Designing a nanobody against V-set and immunoglobulin domain-containing protein 4

Target sequence: GSTGSRPILEVPESVTGPWRGDVNLPCTYDPLQGYTQVLVRWLVQRGSDPVTIFLRDSSGDHIQQAQYQGRLHVSHRVPGDVSLQLSTLEMDDRSHYTCEVTWQTPDGNQVVRDRITELRVQK

Starting nanobody sequence: QVQLVESGGGLVQPGRSLRLSCAASGYTYDPTLFAWYRQAPGKQRELVASILLIDYTNYADSVKGRFTISRDNGKNTVYLQMNSLKPEDTAVYYCNVNGKDYWGQGTQVTVSS

The two are predicted to dock like this:
Amino acid sequence: GSTGSRPILEVPESVTGPWRGDVNLPCTYDPLQGYTQVLVRWLVQRGSDPVTIFLRDSSGDHIQQAQYQGRLHVSHRVPGDVSLQLSTLEMDDRSHYTCEVTWQTPDGNQVVRDRITELRVQK
Amino acid sequence: QVQLVESGGGLVQPGRSLRLSCAASGYTYDPTLFAWYRQAPGKQRELVASILLIDYTNYADSVKGRFTISRDNGKNTVYLQMNSLKPEDTAVYYCNVNGKDYWGQGTQVTVSS
């Protein structure tokens, strides 16, 4: 893989949040001139299989799993920040979360990058 | 474990059509980006076409108007319809998921009179 090639996603290896509290899972990149963000996907590991929980495309933001409705938001604050905010943490939220971003490049190609963060929940 | 299995290649005369398929196993969700690449003898592998989960497509200039990429979400399968084939399209064709360095055996397309 080309994990050293730009754009590079920055995520922590792990984040701990309080039970029944709120947590931020950072996912950021430095925008590159000519690279346009076209898709953001967050996934959670369910057993051995990742499951999509969030999708951002040209039509907007879509929460893909009922258990996250009302508790999950992805940042719009600044270009290059697609961090996931999860509120009212449940013990079942413990998992590995994948941040995946897709860009359109200046030459008309597409680039996909992903990085994984472990979410721990502390009573 | 991702496995990519390409099929549908063959020997055809110029001007004819072929439809390539690629099955991507080991995914439990719809892959974000499918792409077809091709590699002719003595040449570098080149992008032919790509398709995002939201059906945005992109094509190499050399194939625009002749080739059509499509995908069947839920089956993790990507297709390449190749019309009006030319000898210059002769190559081994490979599918790819998300730009990762995972490749199958490919499928040979040979266009010759």

The site lies mostly on the target's strands. The binder's CDR1 loop meets target Arg41, Leu43, Pro50 and Glu100, CDR2 reaches target Asp57, Gln104 and Gln110, and CDR3 meets target Val112 and Asp114. Numbering is sequential along each chain, without an antibody scheme.

All structures and binding effects here are computed predictions, not measurements. Each mutant is made from, and compared with, the incumbent, the best binder design so far.

1. Problem: Is the Tyr29Trp mutant predicted to bind more strongly? Solution: No, it is predicted to be far weaker. Binder Tyr29 in CDR1 rests against target Arg41, Leu43 and Pro50, whereas the mutant cannot be placed reliably. The larger ring may not fit there. The starting design stays.

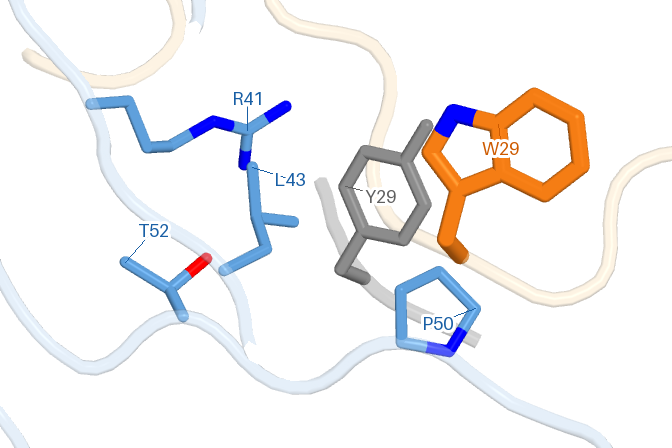
Tyr29Trp near target Arg41, Leu43 and Pro50, with the old side chain gray, the new one orange and target residues blue. In every panel, a dashed line is a polar contact in that particular model; some don't hold up in repeat predictions, and the text doesn't count them.

2. Problem: What would you expect from Leu52Met + Tyr56Leu + Asn98Arg? Solution: Expect much weaker binding. In the incumbent, CDR2 Leu52 lies against target Gln110, CDR2 Tyr56 hydrogen-bonds to target Gln104, and CDR3 Asn98 touches target Val112. No dependable complex emerges for the mutant. A long, charged arginine may suit that valine poorly, but no substitution is isolated.

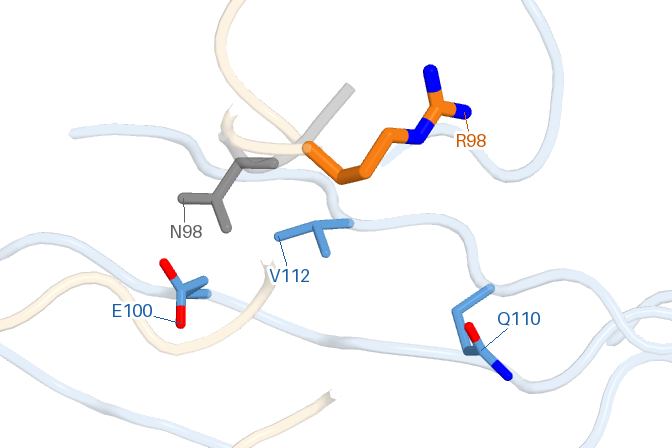
Asn98Arg laid onto the earlier pose, near target Glu100, Gln110 and Val112.

3. Problem: Is Thr32Ser + Phe34Trp + Leu53Ile worth making? Solution: Probably, yes; a gain in binding is predicted. In CDR1, Ser32 keeps threonine's hydrogen bonds to target Arg41 and Glu100, while shedding a methyl group and its packing against Glu100. Binder position 34 has no steady target contact either way. CDR2 Ile53 still grazes target Leu39 and Arg41, but no longer Leu55. These contacts do not explain the gain, and all three substitutions carry forward.

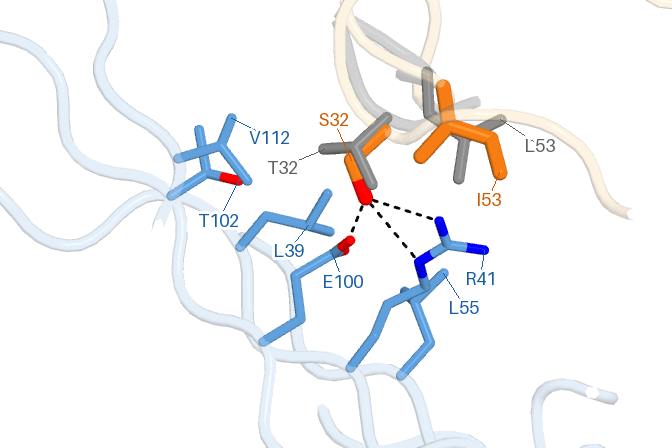
Thr32Ser + Leu53Ile near target Leu39, Arg41, Leu55 and Glu100.

4. Problem: Is Pro31Asp a stronger binder in the model? Solution: No, it is modelled as far weaker. CDR1 Pro31 only brushes target Arg41, yet replacing it leaves the binder's placement uncertain. Proline's rigid ring may shape the loop in a way that matters more than offering that arginine an opposite charge.

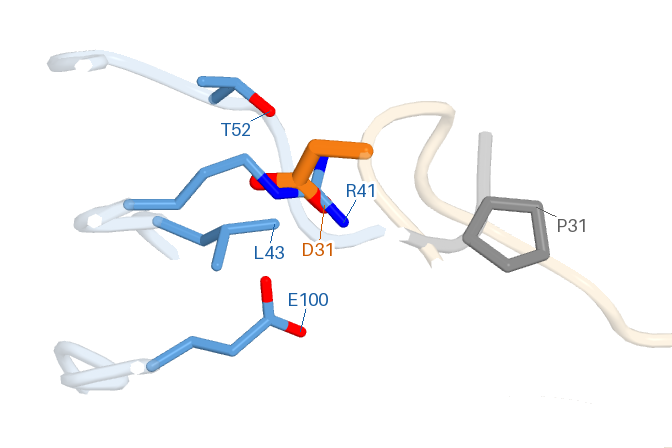
Pro31Asp laid onto the earlier pose, near target Arg41, Leu43 and Glu100.

5. Problem: What should happen with Ile54Pro? Solution: Expect weaker binding, most likely. CDR2 Ile54 sits against target Leu55 and Asp57, and proline keeps only Asp57. Binder Leu52 gains contacts with target Val38, Leu39 and Thr102, but these apparently cannot offset the lost hydrophobic contact or a constrained backbone.

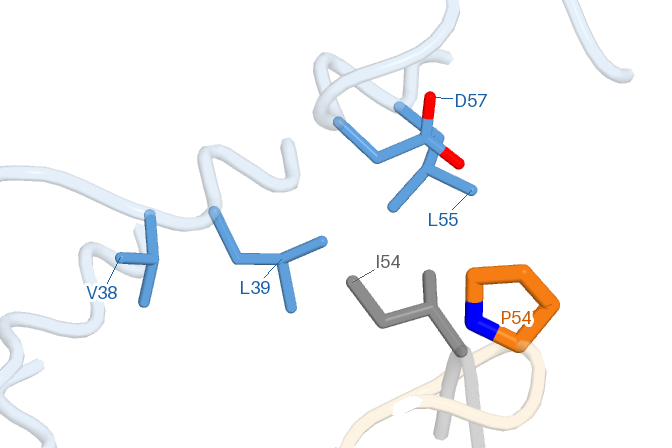
Ile54Pro near target Val38, Leu39, Leu55 and Asp57.

6. Problem: Is Asp30Tyr worth trying? Solution: Probably not; binding is predicted to fall. This CDR1 position hydrogen-bonds to target Arg41 through its own backbone, with either side chain. The contacts leave the decline unexplained.

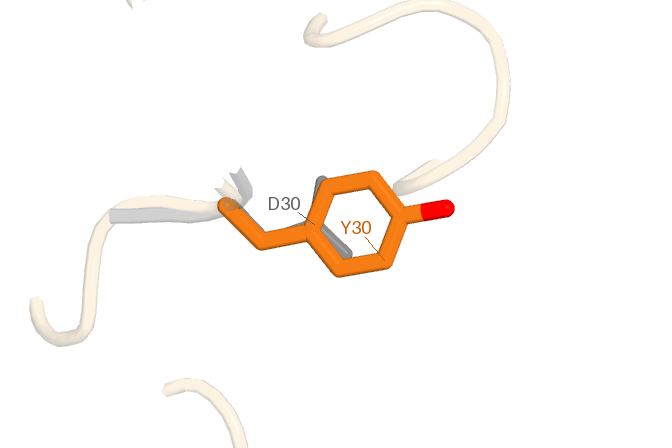
Asp30Tyr, with no target residue close enough to draw.

7. Problem: Does Pro31Ile + Trp34Met strengthen predicted binding? Solution: No, predicted binding is far weaker. In CDR1, Ile31 grazes target Arg41 as proline does, and Met34, like tryptophan, makes no steady contact. However, binder Tyr29 loses its packing against target Arg41, which suggests a shift in the loop.

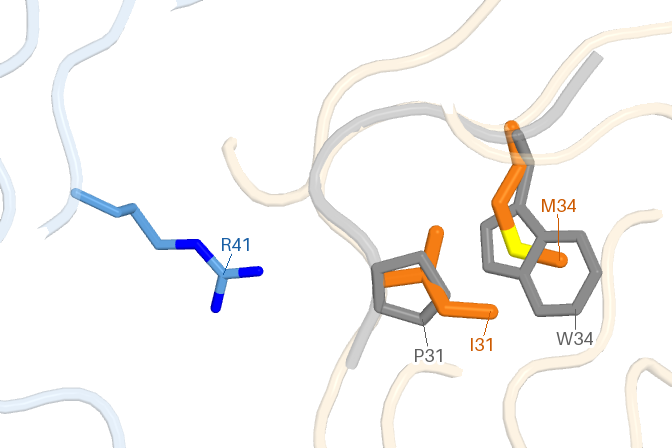
Pro31Ile + Trp34Met with target Arg41.

8. Problem: What would you expect from Pro31Ile alone? Solution: Expect weaker binding. The light touch on target Arg41 remains, and binder Tyr29 again loses that arginine, so Pro31Ile suffices for this change. The fall is smaller than with Trp34Met included, suggesting that binder Trp34 helps indirectly, perhaps by supporting the loop.

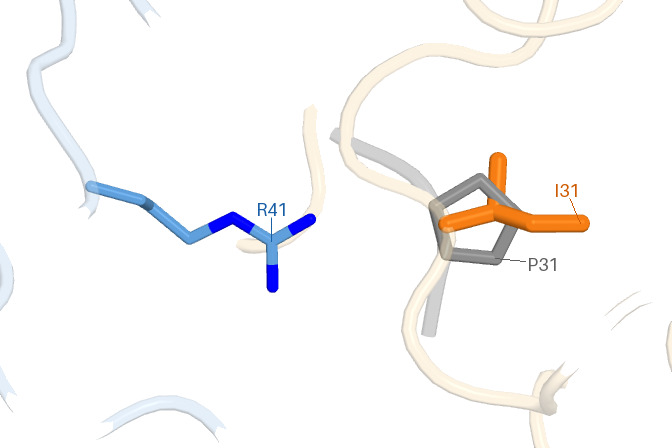
Pro31Ile beside target Arg41.

9. Problem: Is Thr28Met worthwhile? Solution: Not for binding; little change is expected. CDR1 Thr28 touches and hydrogen-bonds to target Asp49, while methionine only skims it. That bond seems to contribute little, perhaps because water can replace it. The incumbent keeps threonine.

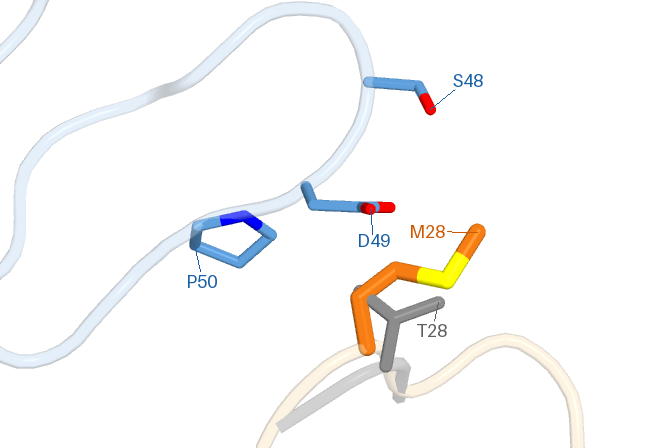
Thr28Met near target Ser48, Asp49 and Pro50.

10. Problem: Is Asp30Gln + Ser32Asn + Ile54Leu computed to bind more tightly? Solution: No, computed binding is much weaker. In the incumbent, the Asp30 backbone bonds to target Arg41, Ser32 bonds to target Arg41 and Glu100, and Ile54 meets target Leu55 and Asp57. The mutant has no trustworthy pose. Asparagine may be too large for serine's place, though any of the three could be responsible.

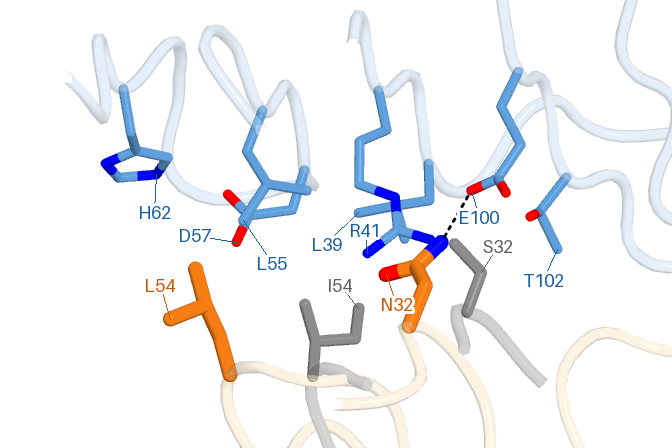
Ser32Asn + Ile54Leu near target Arg41, Leu55, Asp57 and Glu100.

11. Problem: What should follow from Asp30Ser + Ser32Asn + Ile54Leu? Solution: Expect far weaker binding again. The same incumbent contacts are at stake, and the placement is again unreliable. A smaller residue at binder position 30 brings no rescue. Suspicion falls on the shared Ser32Asn + Ile54Leu, although both mutants also remove Asp30.

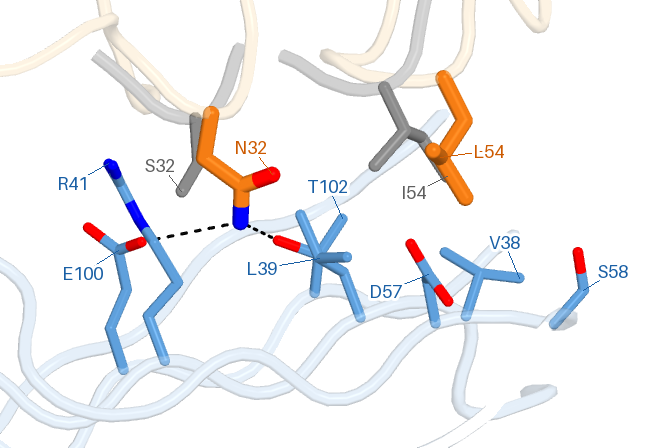
Ser32Asn + Ile54Leu near target Leu39, Arg41, Asp57 and Glu100.

12. Problem: Is Ile53Pro + Tyr56Leu worth making? Solution: Probably not; binding is predicted to fall sharply. In the incumbent's CDR2, Ile53 brushes target Leu39 and Arg41, and Tyr56 now hydrogen-bonds to target Ser58. The mutant settles into no convincing arrangement. Proline may distort the loop, and leucine lacks tyrosine's hydroxyl, but their effects cannot be separated.

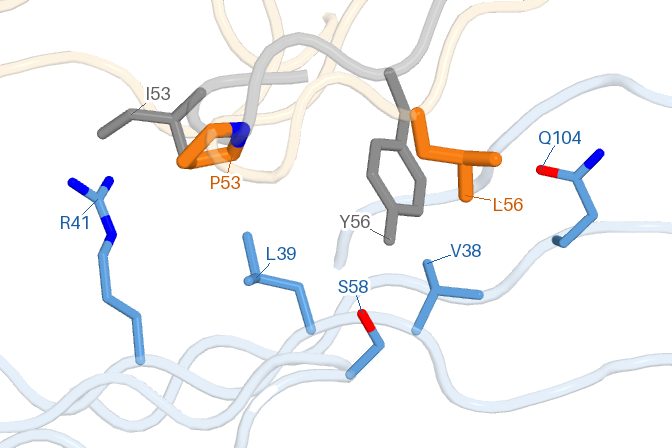
Ile53Pro + Tyr56Leu near target Leu39, Arg41, Ser58 and Gln104.

13. Problem: Is Gly99Ser predicted to bind more strongly? Solution: Yes, it is predicted to be stronger. CDR3 Gly99 has no steady target contact, whereas serine nestles against target Val111 and hydrogen-bonds to the backbone of Val112. Binder framework Tyr37 also gains a hydrogen bond to target Asn109. A small polar side chain seems well suited to this strand's available backbone. This mutant becomes the incumbent.

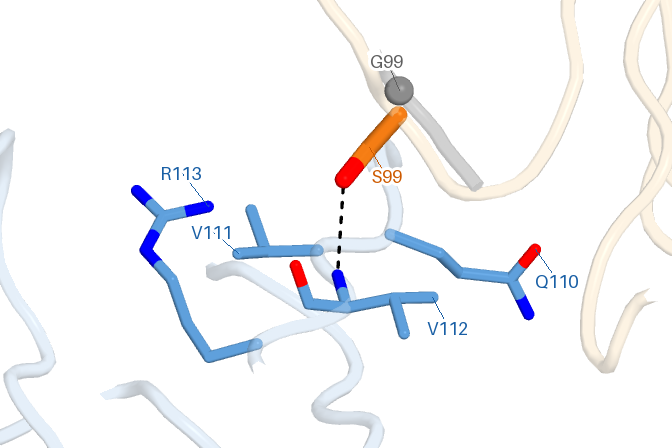
Gly99Ser near target Gln110, Val111, Val112 and Arg113.

14. Problem: What would you expect from Ile53Arg + Asn98Asp + Ser99Tyr? Solution: Expect a large loss of binding. The incumbent's Ile53 grazes target Leu39 and Arg41, while its Asn98 and Ser99 together cover target Val111 and Val112. The mutant cannot be positioned with confidence. Arginine might repel target Arg41, aspartate might repel target Glu100, and tyrosine might crowd the strand; none is tested alone.

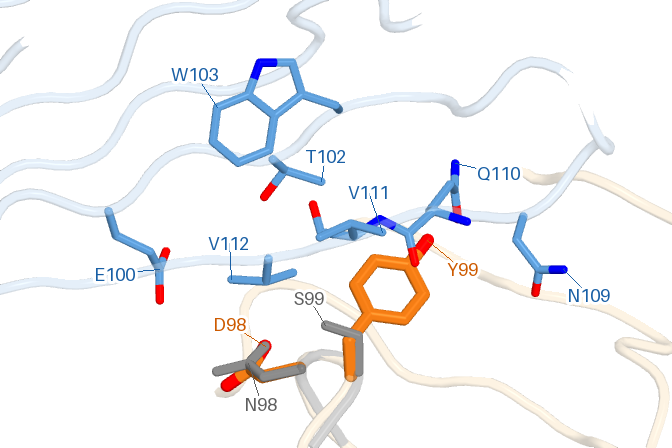
Asn98Asp + Ser99Tyr laid onto the earlier pose, near target Glu100, Val111 and Val112.

15. Problem: Is Ile53Glu + Ile54Tyr + Asn98Val worth trying? Solution: Probably not; a steep fall in binding is predicted. In the incumbent, Ile53 skims target Leu39 and Arg41, Ile54 now rests on target Leu39 and Asp57, and Asn98 meets target Val112. The mutant's pose is too uncertain to read. Added charge and bulk in CDR2 may fit poorly, but the CDR3 substitution could matter too.

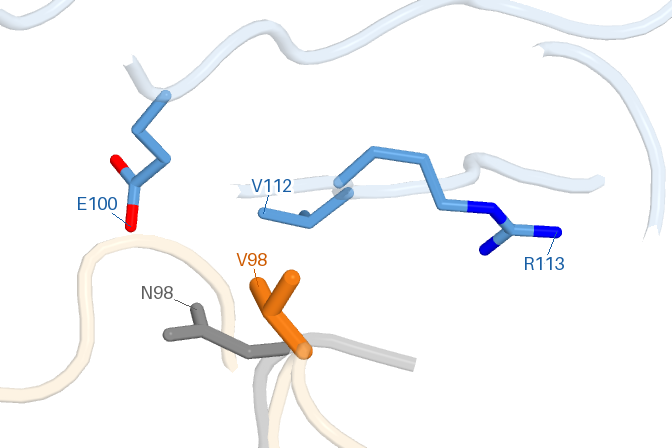
Asn98Val laid onto the earlier pose, near target Glu100, Val112 and Arg113.

16. Problem: Is Tyr29Ala + Ser99Thr + Lys100Glu a stronger binder in the model? Solution: No, it is modelled as far weaker. Binder Ala29 keeps target Pro50 but loses Leu43. In CDR3, Lys100Glu replaces a salt bridge to target Asp114 with two neighbouring negative charges. Binder Thr99 preserves serine's contacts, though binder Tyr37 loses its bond to target Asn109. Repulsion and lost packing are plausible causes, in unknown shares.

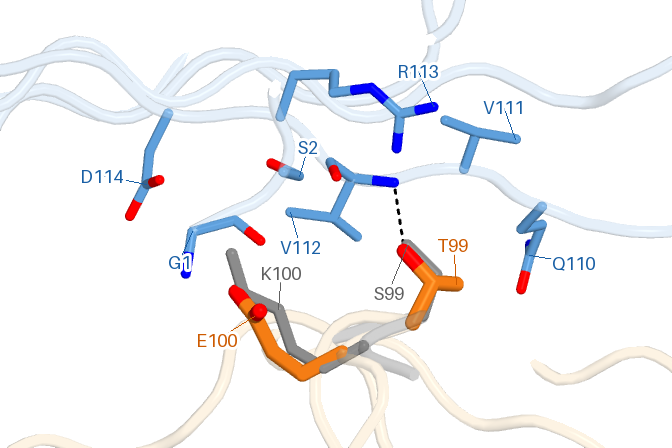
Ser99Thr + Lys100Glu near target Val111, Val112 and Asp114.

17. Problem: What should happen with Ile54Thr + Tyr56Asn? Solution: Expect stronger binding, probably. In CDR2, Thr54 keeps contact with target Asp57 but gives up Leu39. Binder Asn56 loses tyrosine's hydrogen bond to target Ser58 and has no steady partner. Smaller polar residues may suit the area around this acidic loop, but the contacts do not explain the gain. Both substitutions carry forward.

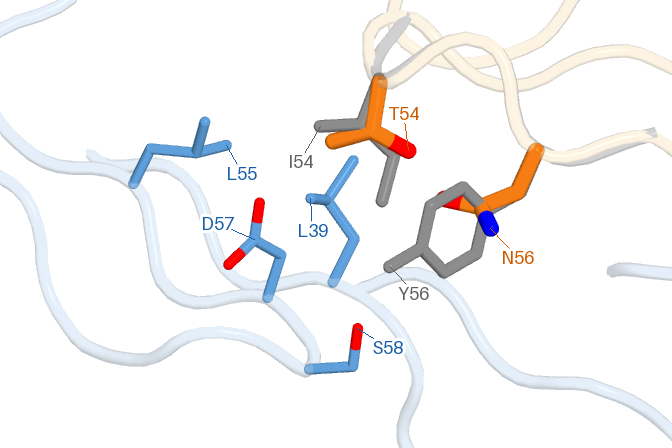
Ile54Thr + Tyr56Asn near target Leu39, Leu55, Asp57 and Ser58.

The best design overall carries Thr32Ser + Phe34Trp + Leu53Ile + Ile54Thr + Tyr56Asn + Gly99Ser. It is predicted to bind far better than the starting nanobody, with a confidently modelled interface.

Final sequence: QVQLVESGGGLVQPGRSLRLSCAASGYTYDPSLWAWYRQAPGKQRELVASILITDNTNYADSVKGRFTISRDNGKNTVYLQMNSLKPEDTAVYYCNVNSKDYWGQGTQVTVSS

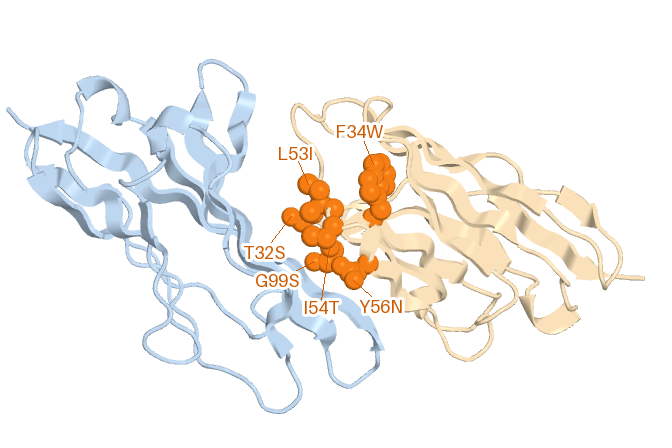
The final complex, with the target pale blue, the binder pale orange and side chains that differ from the start as orange spheres.

What does this target want from a binder? In CDR1, the predictions favor a small hydroxyl at position 32 bonding to target Arg41 and Glu100, tyrosine at 29 lying across target Arg41, Leu43 and Pro50, and the Asp30 backbone holding that same arginine. They also favor binder Pro31 and apparently Trp34, despite little direct contact.

In CDR3, they favor serine at 99 against target Val111 and Val112, flanked by Asn98 and a positive Lys100 facing target Asp114. Binder Leu33, Tyr37, Leu47, Ser50 and Asn58 also engage the target's Gly108 to Val112 stretch, though they are never varied. In CDR2, the small polar pair Thr54 and Asn56 is preferred.

The predictions argue against tryptophan at binder position 29, tyrosine at 30, proline at 54, and replacing Pro31. Asparagine at 32, charge or proline at 53, bulk at 99 and an acid at 100 also look unfavorable, but that evidence comes only from combined substitutions.